Designing a helical minibinder against a DUF6916 domain

An exposed β-sheet presents a binder with a mixed chemical problem. Its nonpolar side chains favor burial, but they lie among amides, hydroxyls and backbone groups that need new hydrogen-bond partners once water is displaced. The site considered here, on a DUF6916 domain-containing protein from a Pseudomonadota bacterium, combines such strands with their adjoining loops.

Target sequence: MIDQLQKNSFEPHLHTIFTIHPEGVEEPVEVTLVEVVGSESKAMTQFSALFKAAAGVFLPQGTYRIGHKQMGKHDLFLVPVVDTEGGADPLYQAAFSRLNNTNDKK

Starting binder, with 83 residues in four helices and their connecting loops: MSEKELEEIEKEVEELAEKFAKGDYSEKDIEDFEKLLKKLLSYVKGYDDKTLEEIAESMKKDKRSLIQYAAYLFRLIKKLKSQ

Modelled complex:
Amino acid sequence: MIDQLQKNSFEPHLHTIFTIHPEGVEEPVEVTLVEVVGSESKAMTQFSALFKAAAGVFLPQGTYRIGHKQMGKHDLFLVPVVDTEGGADPLYQAAFSRLNNTNDKK
Amino acid sequence: MSEKELEEIEKEVEELAEKFAKGDYSEKDIEDFEKLLKKLLSYVKGYDDKTLEEIAESMKKDKRSLIQYAAYLFRLIKKLKSQ
Repeated sequence: MIDQLQKNSFEPHLHTIFTIHPEGVEEPVEVTLVEVVGSESKAMTQFSALFKAAAGVFLPQGTYRIGHKQMGKHDLFLVPVVDTEGGADPLYQAAFSRLNNTNDKK
Repeated sequence: MSEKELEEIEKEVEELAEKFAKGDYSEKDIEDFEKLLKKLLSYVKGYDDKTLEEIAESMKKDKRSLIQYAAYLFRLIKKLKSQ
């Protein structure tokens, strides 16, 4: 019964609309999934899903209920990021990370 | 920014990310990370000062954001290297 979101959970839905439901706000905020990218460093292995909102949308960091017609509803921790492509539209990141553990060898 | 400078910044981000991942970091480490973030973002056009302020506050309010922004910086560094 345990389903975890993985990179391939998001990849089929690139460029589709998701809805964010901020608490206390009646109208959902529509965002578009614009990027799903994996990365790896010494400290962590991860992927990120990036959601673009319309100009003027502002969401503080937090955990939001996010809906999609095919993926259903999920709680995602979103942080605001700066769009590296130079656009003015707000961009929000959900990063899914696993800490790289090296066993202590003494 | 030179390629050498970018590689040095990448190493600093990796060191800080390791500290964040281990839970072995100080307020100075957060301040150093914020300085690196602002330095890298100075090479990106179109950003909003209010967004930068929110990012800085986010890192202070919820430690989960430190890992998120480390991931962001690794992606930004890769993009800057490819230019």

All structures and binding outcomes come from computational predictions of the complex, and none is measured. Each candidate is compared with the parent sequence, meaning the best design up to that point. Mutations are always in the binder, and target residues are identified as such.

(1) Candidate 1 carries p.Gln68Arg, p.Ala71Phe and p.Leu76His, all in helix 4. Gln68 hydrogen-bonds to target Gln93 and the backbone of target Ala95, Ala71 grazes the sheet, and Leu76 meets target Thr84. Predicted binding deteriorates sharply, and the parent sequence stands. The variant cannot be placed reliably on the target. Arginine may be unable to reproduce the amide's hydrogen bonds, although the added bulk of Phe71 could also interfere.

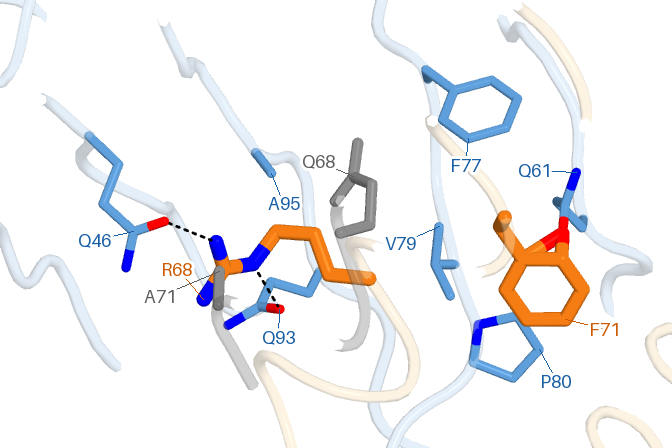
Mutations p.Gln68Arg and p.Ala71Phe near target Gln46, Gln93 and Ala95, with old side chains gray, new ones orange and target residues blue. These views use one predicted model apiece and draw its polar contacts as dashes; the text goes by what most predictions agree on, which may be fewer bonds.

(2) Candidate 2 combines p.Glu54Ile in helix 3 with p.Tyr69Gln and p.Phe74Tyr in helix 4. Glu54 touches target Phe58, and Phe74 target Ser41. Tyr69 covers target Val79 and Val81 while hydrogen-bonding to the backbone of target Pro80. The mutations weaken modelled binding and are dropped. Gln69 keeps the hydrogen bond but loses target Val81, and Tyr74 has no lasting contact. Reduced burial of the valines is a plausible cause.

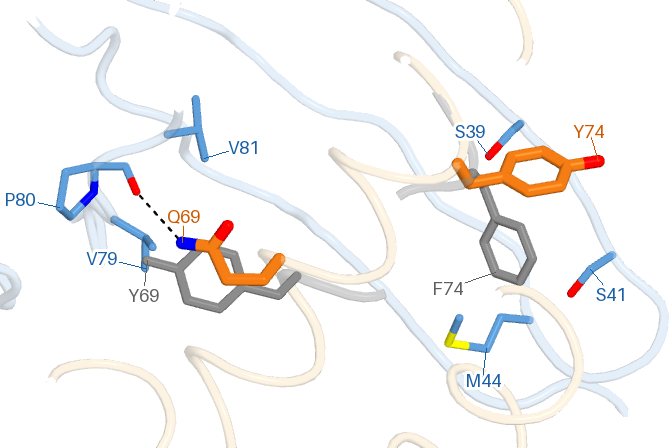
Mutations p.Tyr69Gln and p.Phe74Tyr with target Ser41, Val79, Pro80 and Val81.

(3) Candidate 3 introduces p.Val44Thr, p.Ser58Tyr and p.Ser65Gly. Loop residue Val44 rests on target Thr84, Ser58 in helix 3 hydrogen-bonds to target Gln61, and Ser65 in helix 4 only skims the site. The variant behaves as an improved binder in the prediction and becomes the parent sequence. Tyr58 spreads across target Pro60, Gln61 and Pro80, while binder Lys45 and Gly46 gain backbone-to-backbone hydrogen bonds with target Thr84. Aromatic rings pack well against prolines, but the better-anchored loop may contribute as much.

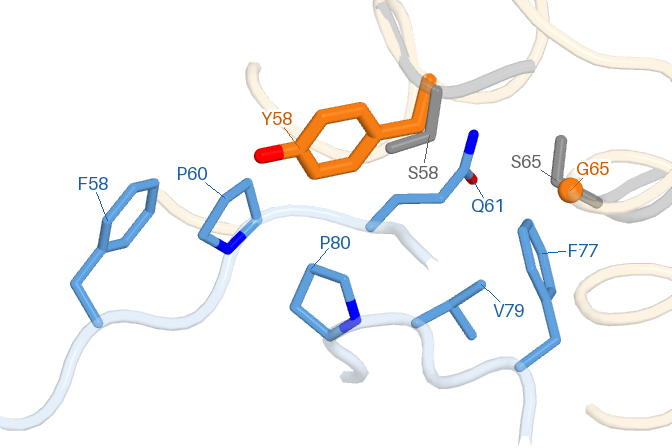
Mutations p.Ser58Tyr and p.Ser65Gly with target Pro60, Gln61, Phe77 and Pro80.

(4) Candidate 4 alters helix 4 through p.Arg64Glu, p.Gln68Arg and p.Lys78Ala. Arg64 lies against target Phe77, Gln68 hydrogen-bonds to target Phe77, Gln93 and Ala95, and Lys78 bonds to the backbone of target Gly38. Computed binding is much weaker, so none is retained. No dependable complex emerges. The recurrence of Arg68 casts suspicion on it, though two basic side chains are removed at the same time.

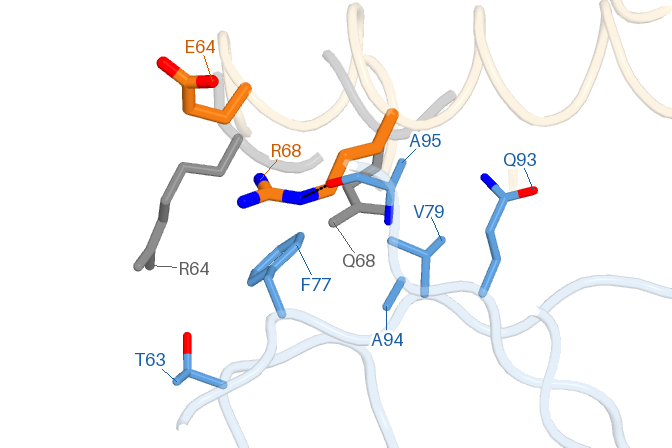
Mutations p.Gln68Arg and p.Arg64Glu with target Phe77, Gln93 and Ala95.

(5) Candidate 5 replaces three tyrosines through p.Tyr58Phe, p.Tyr69Phe and p.Tyr72Arg. Tyr58 covers the target prolines, while Tyr69 and Tyr72 both touch target Val81 and hydrogen-bond to the backbone of target Pro80 and Val82, respectively. Predicted binding deteriorates greatly, and the set is discarded. The binder's placement is uncertain, but losing the hydroxyls that serve the target loop's backbone is a reasonable explanation.

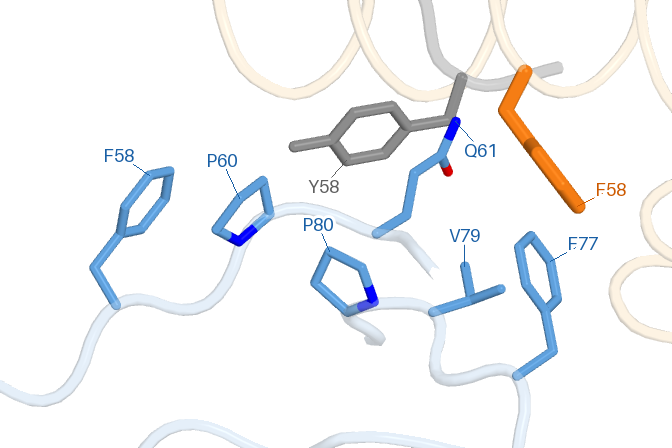
Mutation p.Tyr58Phe with target Pro60, Gln61 and Pro80.

(6) Candidate 6 carries p.Glu14Arg, p.Glu54Tyr and p.Tyr69Arg. Glu14 in helix 1 contacts target Ser41 and Lys42, Glu54 meets target Phe58, and Tyr69 spans target Val79 to Val81. The mutations are expected to weaken binding severely and are not kept. With no trustworthy arrangement to inspect, one can only infer that a charge at position 69 suits the target valines poorly.

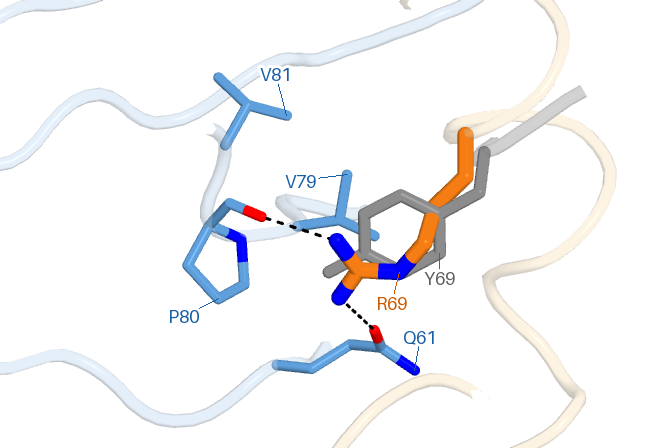
Mutation p.Tyr69Arg with target Val79, Pro80 and Val81.

(7) Candidate 7 brings together p.Ala17Val, p.Ala71Leu and p.Lys79Arg. Ala17 in helix 1 brushes target Met44, Ala71 sits loosely over the sheet, and Lys79 in helix 4 touches target Thr84 and pairs with target Glu85. The variant is modelled as a heavily compromised binder and is set aside. Leu71 reaches target Gln46 and Arg79 preserves the salt bridge, but binder Gly46 loses its bond to target Thr84 and binder Arg75 leaves target Leu50. These modest shifts do not readily explain so large a decline.

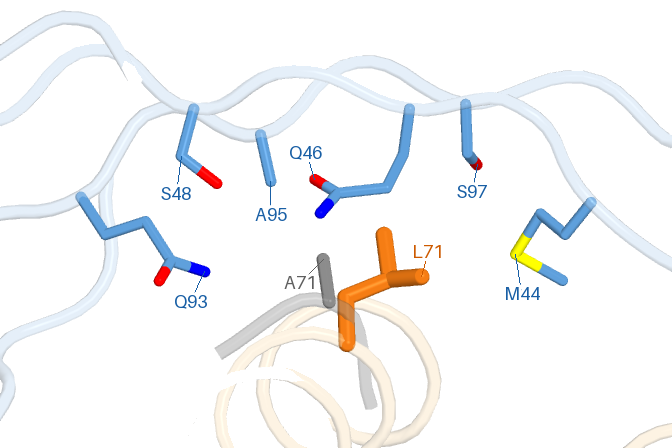
Mutation p.Ala71Leu with target Gln46, Ser48, Gln93 and Ala95.

(8) Candidate 8 contains p.Glu14Asp, p.Asp48Asn and p.Phe74Ser. Glu14 and Phe74 both touch target Ser41, and loop residue Asp48 grazes target Val82. Predicted binding is about the same, and the parent sequence is unchanged. Asp14 still reaches target Ser41, whereas Asn48 and Ser74 make little or no contact. These positions appear tolerant in this background.

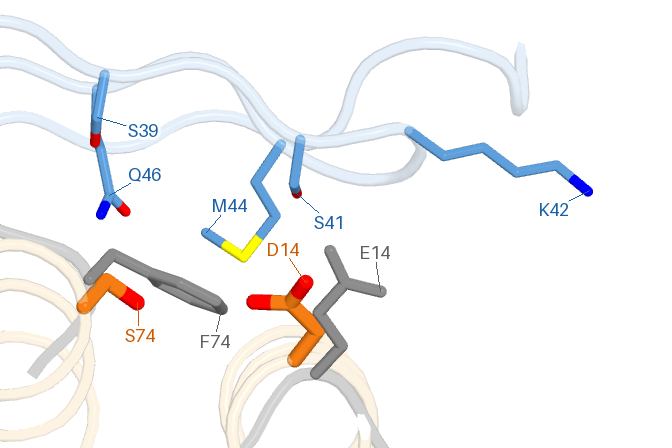
Mutations p.Glu14Asp and p.Phe74Ser with target Ser41, Lys42 and Gln46.

(9) Candidate 9 introduces p.Ala21Ile, p.Leu41Ile and p.Ala71Ile in helices 1, 2 and 4. Ala21 just reaches target Leu99, Leu41 rests on target Val82, and Ala71 lightly touches the sheet. Computed binding improves, and all three mutations enter the parent sequence. Ile21 engages target Met44 and Leu99, Ile41 keeps target Val82, and Ile71 fits against target Gln46 and Ala95. Filling space left by the alanines probably helps. The contrast with Leu71 in candidate 7 suggests that shape matters too, although neither substitution is isolated.

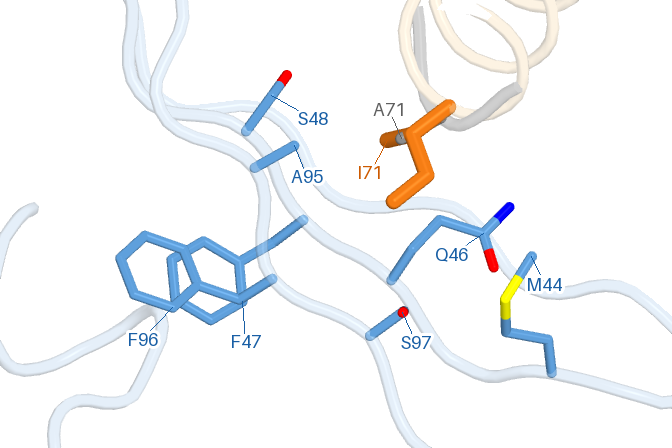
Mutation p.Ala71Ile with target Met44, Gln46 and Ala95.

(10) Candidate 10 combines p.Glu18Ile, p.Ile55Leu and p.Arg64Glu. Glu18 in helix 1 has no stable partner, Ile55 in helix 3 skims target Pro80 to Val82, and Arg64 lies on target Phe77. The mutations greatly weaken predicted binding and are rejected. Ile18 gains target Ala43 and Leu99, but binder Ile21 loses target Met44 and binder Ile41 loses target Val82. Glu64 still touches target Phe77, though a carboxylate is probably a poorer neighbor for an aromatic ring than a guanidinium group.

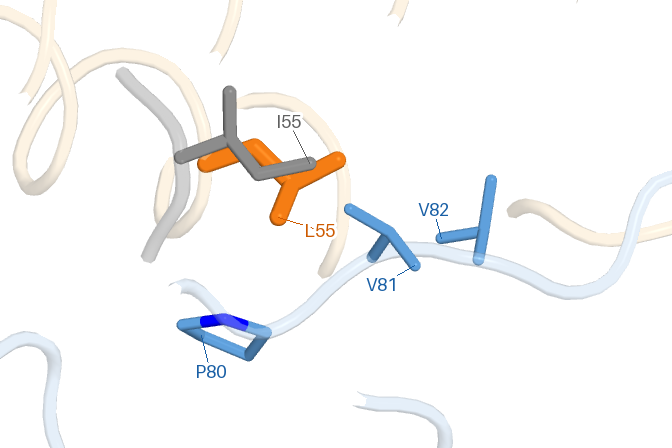
Mutation p.Ile55Leu with target Pro80, Val81 and Val82.

(11) Candidate 11 carries p.Thr51Phe, p.Glu54Met and p.Leu76Val. Thr51 in helix 3 covers target Pro80 to Val82, Glu54 now only grazes target Phe58 and Pro80, and Leu76 meets target Thr84. The variant is predicted to bind much like the parent sequence, which stays in place. Phe51 keeps the same partners and Met54 packs more closely, while Val76 draws back and binder Tyr69 loses target Val81. Gains and losses seem to cancel.

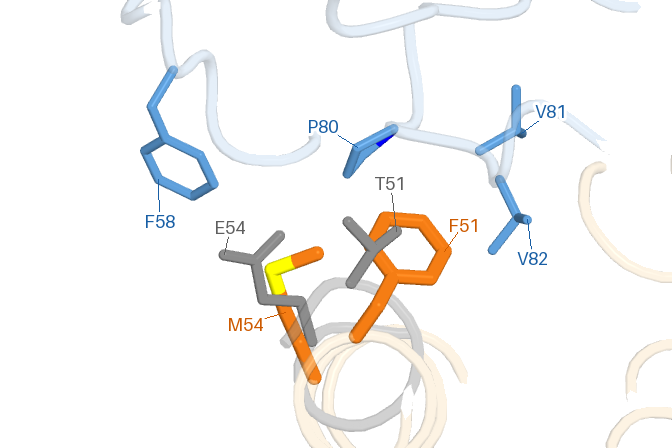
Mutations p.Thr51Phe and p.Glu54Met with target Phe58, Pro80 and Val82.

(12) Candidate 12 joins p.Thr51Phe to p.Arg64Glu and p.Lys78Glu. The original residues contact target Pro80 to Val82, target Phe77 and the backbone of target Gly38, respectively. Modelled binding is far weaker, and nothing is carried forward. Glu78 loses the hydrogen bond, and binder Lys45 and Gly46 lose theirs to target Thr84. Because Phe51 is tolerated in candidate 11, the charge reversals are the likelier cause.

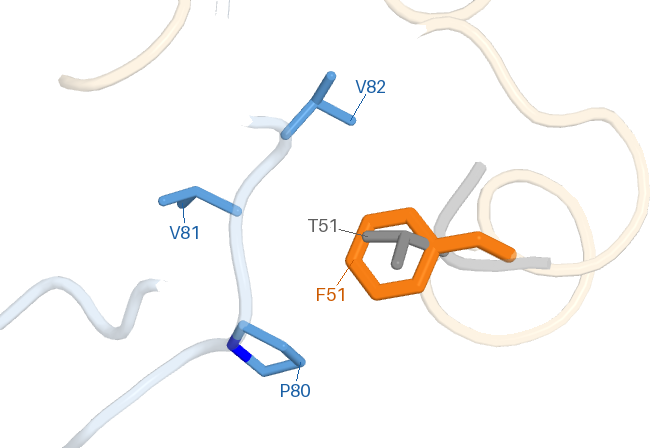
Mutation p.Thr51Phe with target Pro80, Val81 and Val82.

(13) Candidate 13 contains p.Glu18Tyr, p.Glu54Gln and p.Tyr58Pro. The two glutamates make little or no contact, whereas Tyr58 covers target Pro60, Gln61 and Pro80. Predicted binding deteriorates steeply, and the parent sequence is kept. Pro58 retains only target Gln61, and the binder loop loses its backbone bonds to target Thr84. Removing the aromatic surface is a likely cost, and proline may also distort helix 3.

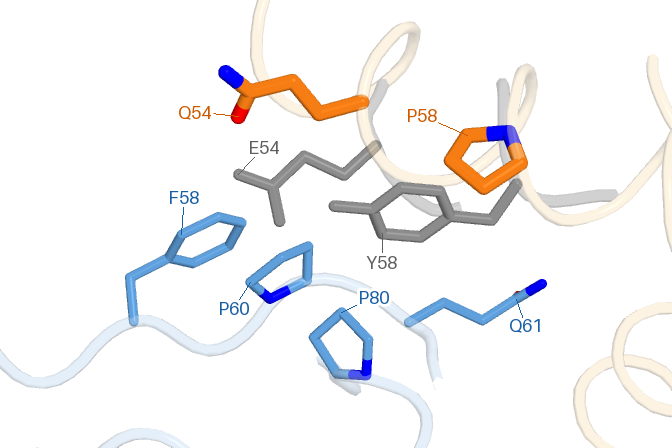
Mutations p.Tyr58Pro and p.Glu54Gln with target Phe58, Pro60, Gln61 and Pro80.

(14) Candidate 14 introduces p.Lys45Tyr, p.Tyr69Arg and p.Lys78Tyr. Lys45 engages target Thr84 and Glu85, Tyr69 spans target Val79 to Val81, and Lys78 bonds to target Gly38. The mutations weaken computed binding drastically and are dropped. As in candidate 6, which shares Arg69, no reliable binding mode appears. This again suggests a mismatch with the valines, without excluding a cost from the lost lysines.

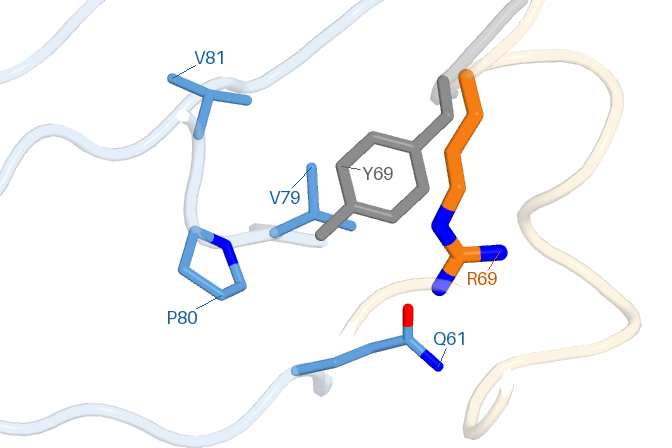
Mutation p.Tyr69Arg, with the variant laid onto the earlier design's pose, beside target Val79, Pro80 and Val81.

(15) Candidate 15 combines p.Thr51Val, p.Tyr69Phe and p.Phe74Val. Thr51 and Tyr69 together cover target Val79 to Val82, and Phe74 now rests on target Met44 and Gln46. The variant behaves as a severely compromised binder in the model and is not adopted. Val51 keeps only target Val82, Phe69 keeps only target Val79, and Val74 scarcely reaches the surface. The missing bond to the backbone of target Pro80 suggests that a ring alone is insufficient at position 69, although packing shrinks at all three sites.

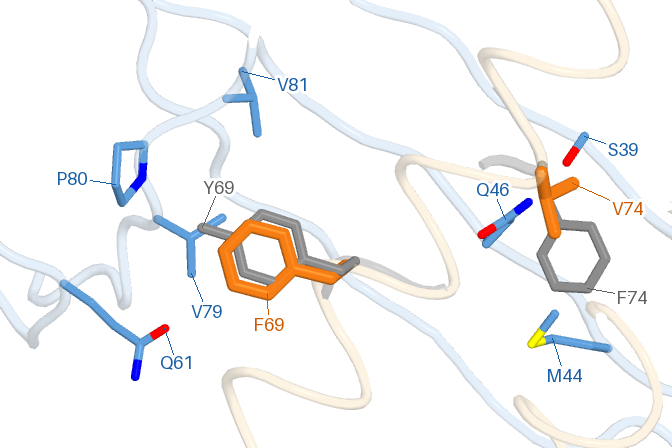
Mutations p.Tyr69Phe and p.Phe74Val with target Met44, Gln46, Val79 and Pro80.

(16) Candidate 16 carries the reversion p.Thr44Val with p.Leu52Val and p.Phe74Gln. Thr44 touches target Thr84, Leu52 in helix 3 touches target Val82, and Phe74 covers target Met44 and Gln46. Expected binding is weaker, so the parent sequence stands. Val44 adds contact with target Val82, but the loop's backbone bonds to target Thr84 disappear, and Val52 and Gln74 largely disengage. Thr44 may help position the loop, though other candidates lose these bonds while retaining it.

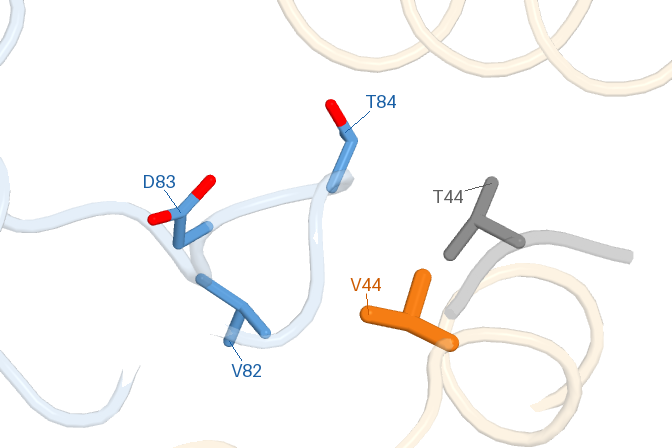
Mutation p.Thr44Val with target Val82, Asp83 and Thr84.

(17) Candidate 17 contains p.Tyr69Trp, p.Ile71Glu and p.Lys78Gln. Tyr69 and Lys78 bond to the backbone of target Pro80 and Gly38, respectively, and Ile71 lies against target Gln46 and Ala95. Predicted binding deteriorates greatly, and the set is discarded. Trp69 still covers the target valines, but both backbone bonds are lost. Glu71 hydrogen-bonds to target Ser48 and Gln93, which may not repay the cost of stripping water from a carboxylate.

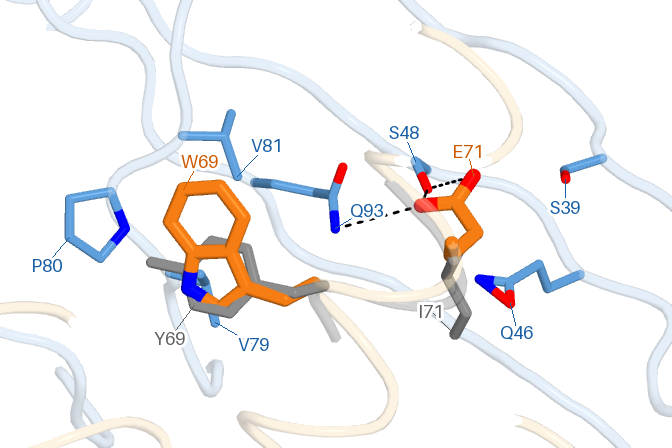
Mutations p.Ile71Glu and p.Tyr69Trp with target Ser48, Val79, Val81 and Gln93.

(18) Candidate 18 introduces p.Ile41Asp, p.Arg64Gln and p.Tyr72Phe. Ile41 meets target Val82, Arg64 meets target Phe77, and Tyr72 hydrogen-bonds to the backbone of target Val82. The mutations sharply weaken modelled binding and are not retained. Gln64 keeps its contact, but Asp41 disengages and Phe72 touches target Val81 and Val82 without the hydrogen bond. The decline plausibly reflects the missing hydroxyl and a charge introduced near a nonpolar side chain.

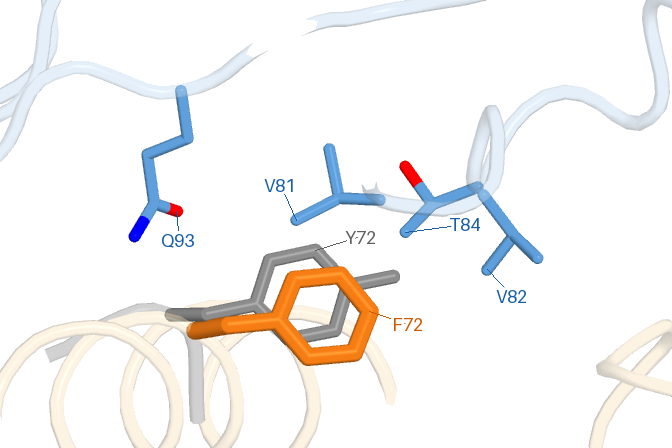
Mutation p.Tyr72Phe with target Val81, Val82 and Thr84.

The best design overall is candidate 9, which differs from the start by p.Ala21Ile, p.Leu41Ile, p.Val44Thr, p.Ser58Tyr, p.Ser65Gly and p.Ala71Ile. Its interface is modelled with confidence, and its predicted binding is far better than that of the starting binder.

Final sequence: MSEKELEEIEKEVEELAEKFIKGDYSEKDIEDFEKLLKKLISYTKGYDDKTLEEIAEYMKKDKRGLIQYAIYLFRLIKKLKSQ

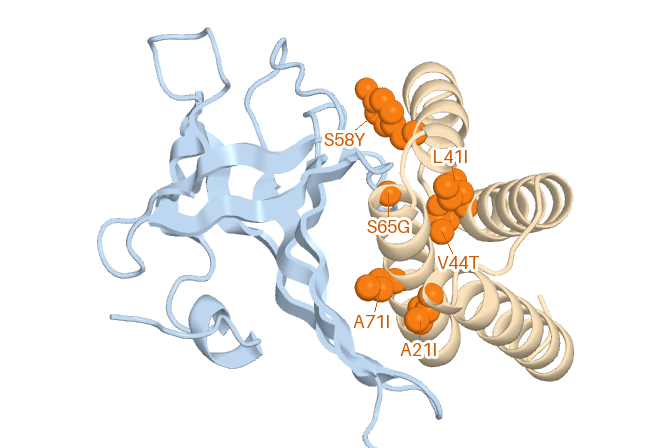
The whole final complex, with the target pale blue, the binder pale orange and side chains that differ from the start as orange spheres.

Since every candidate changes three residues, preferences at single positions remain inferences. The predictions favor an interface centered on helix 4, with side chains that both cover nonpolar surface and hydrogen-bond to the target backbone. Gln68 does this on the strands, and Tyr69 and Tyr72 do it along target Val79 to Val82. Around them, the favored binder has isoleucine at 21 and 71, an aromatic ring at 58 against the target prolines, nonpolar residues at 41 and 52 beside target Val82, and a loop whose Lys45 and Gly46 backbone pairs with target Thr84. It also retains Arg64, Lys78 and, less certainly, Phe74.

The predictions disfavor arginine at 68 or 69, loss of the tyrosine hydroxyls at 69 and 72, proline at 58, and acidic residues at 41, 64, 71 or 78. What they favor against this target is closely fitted nonpolar packing that leaves the backbone hydrogen bonds intact.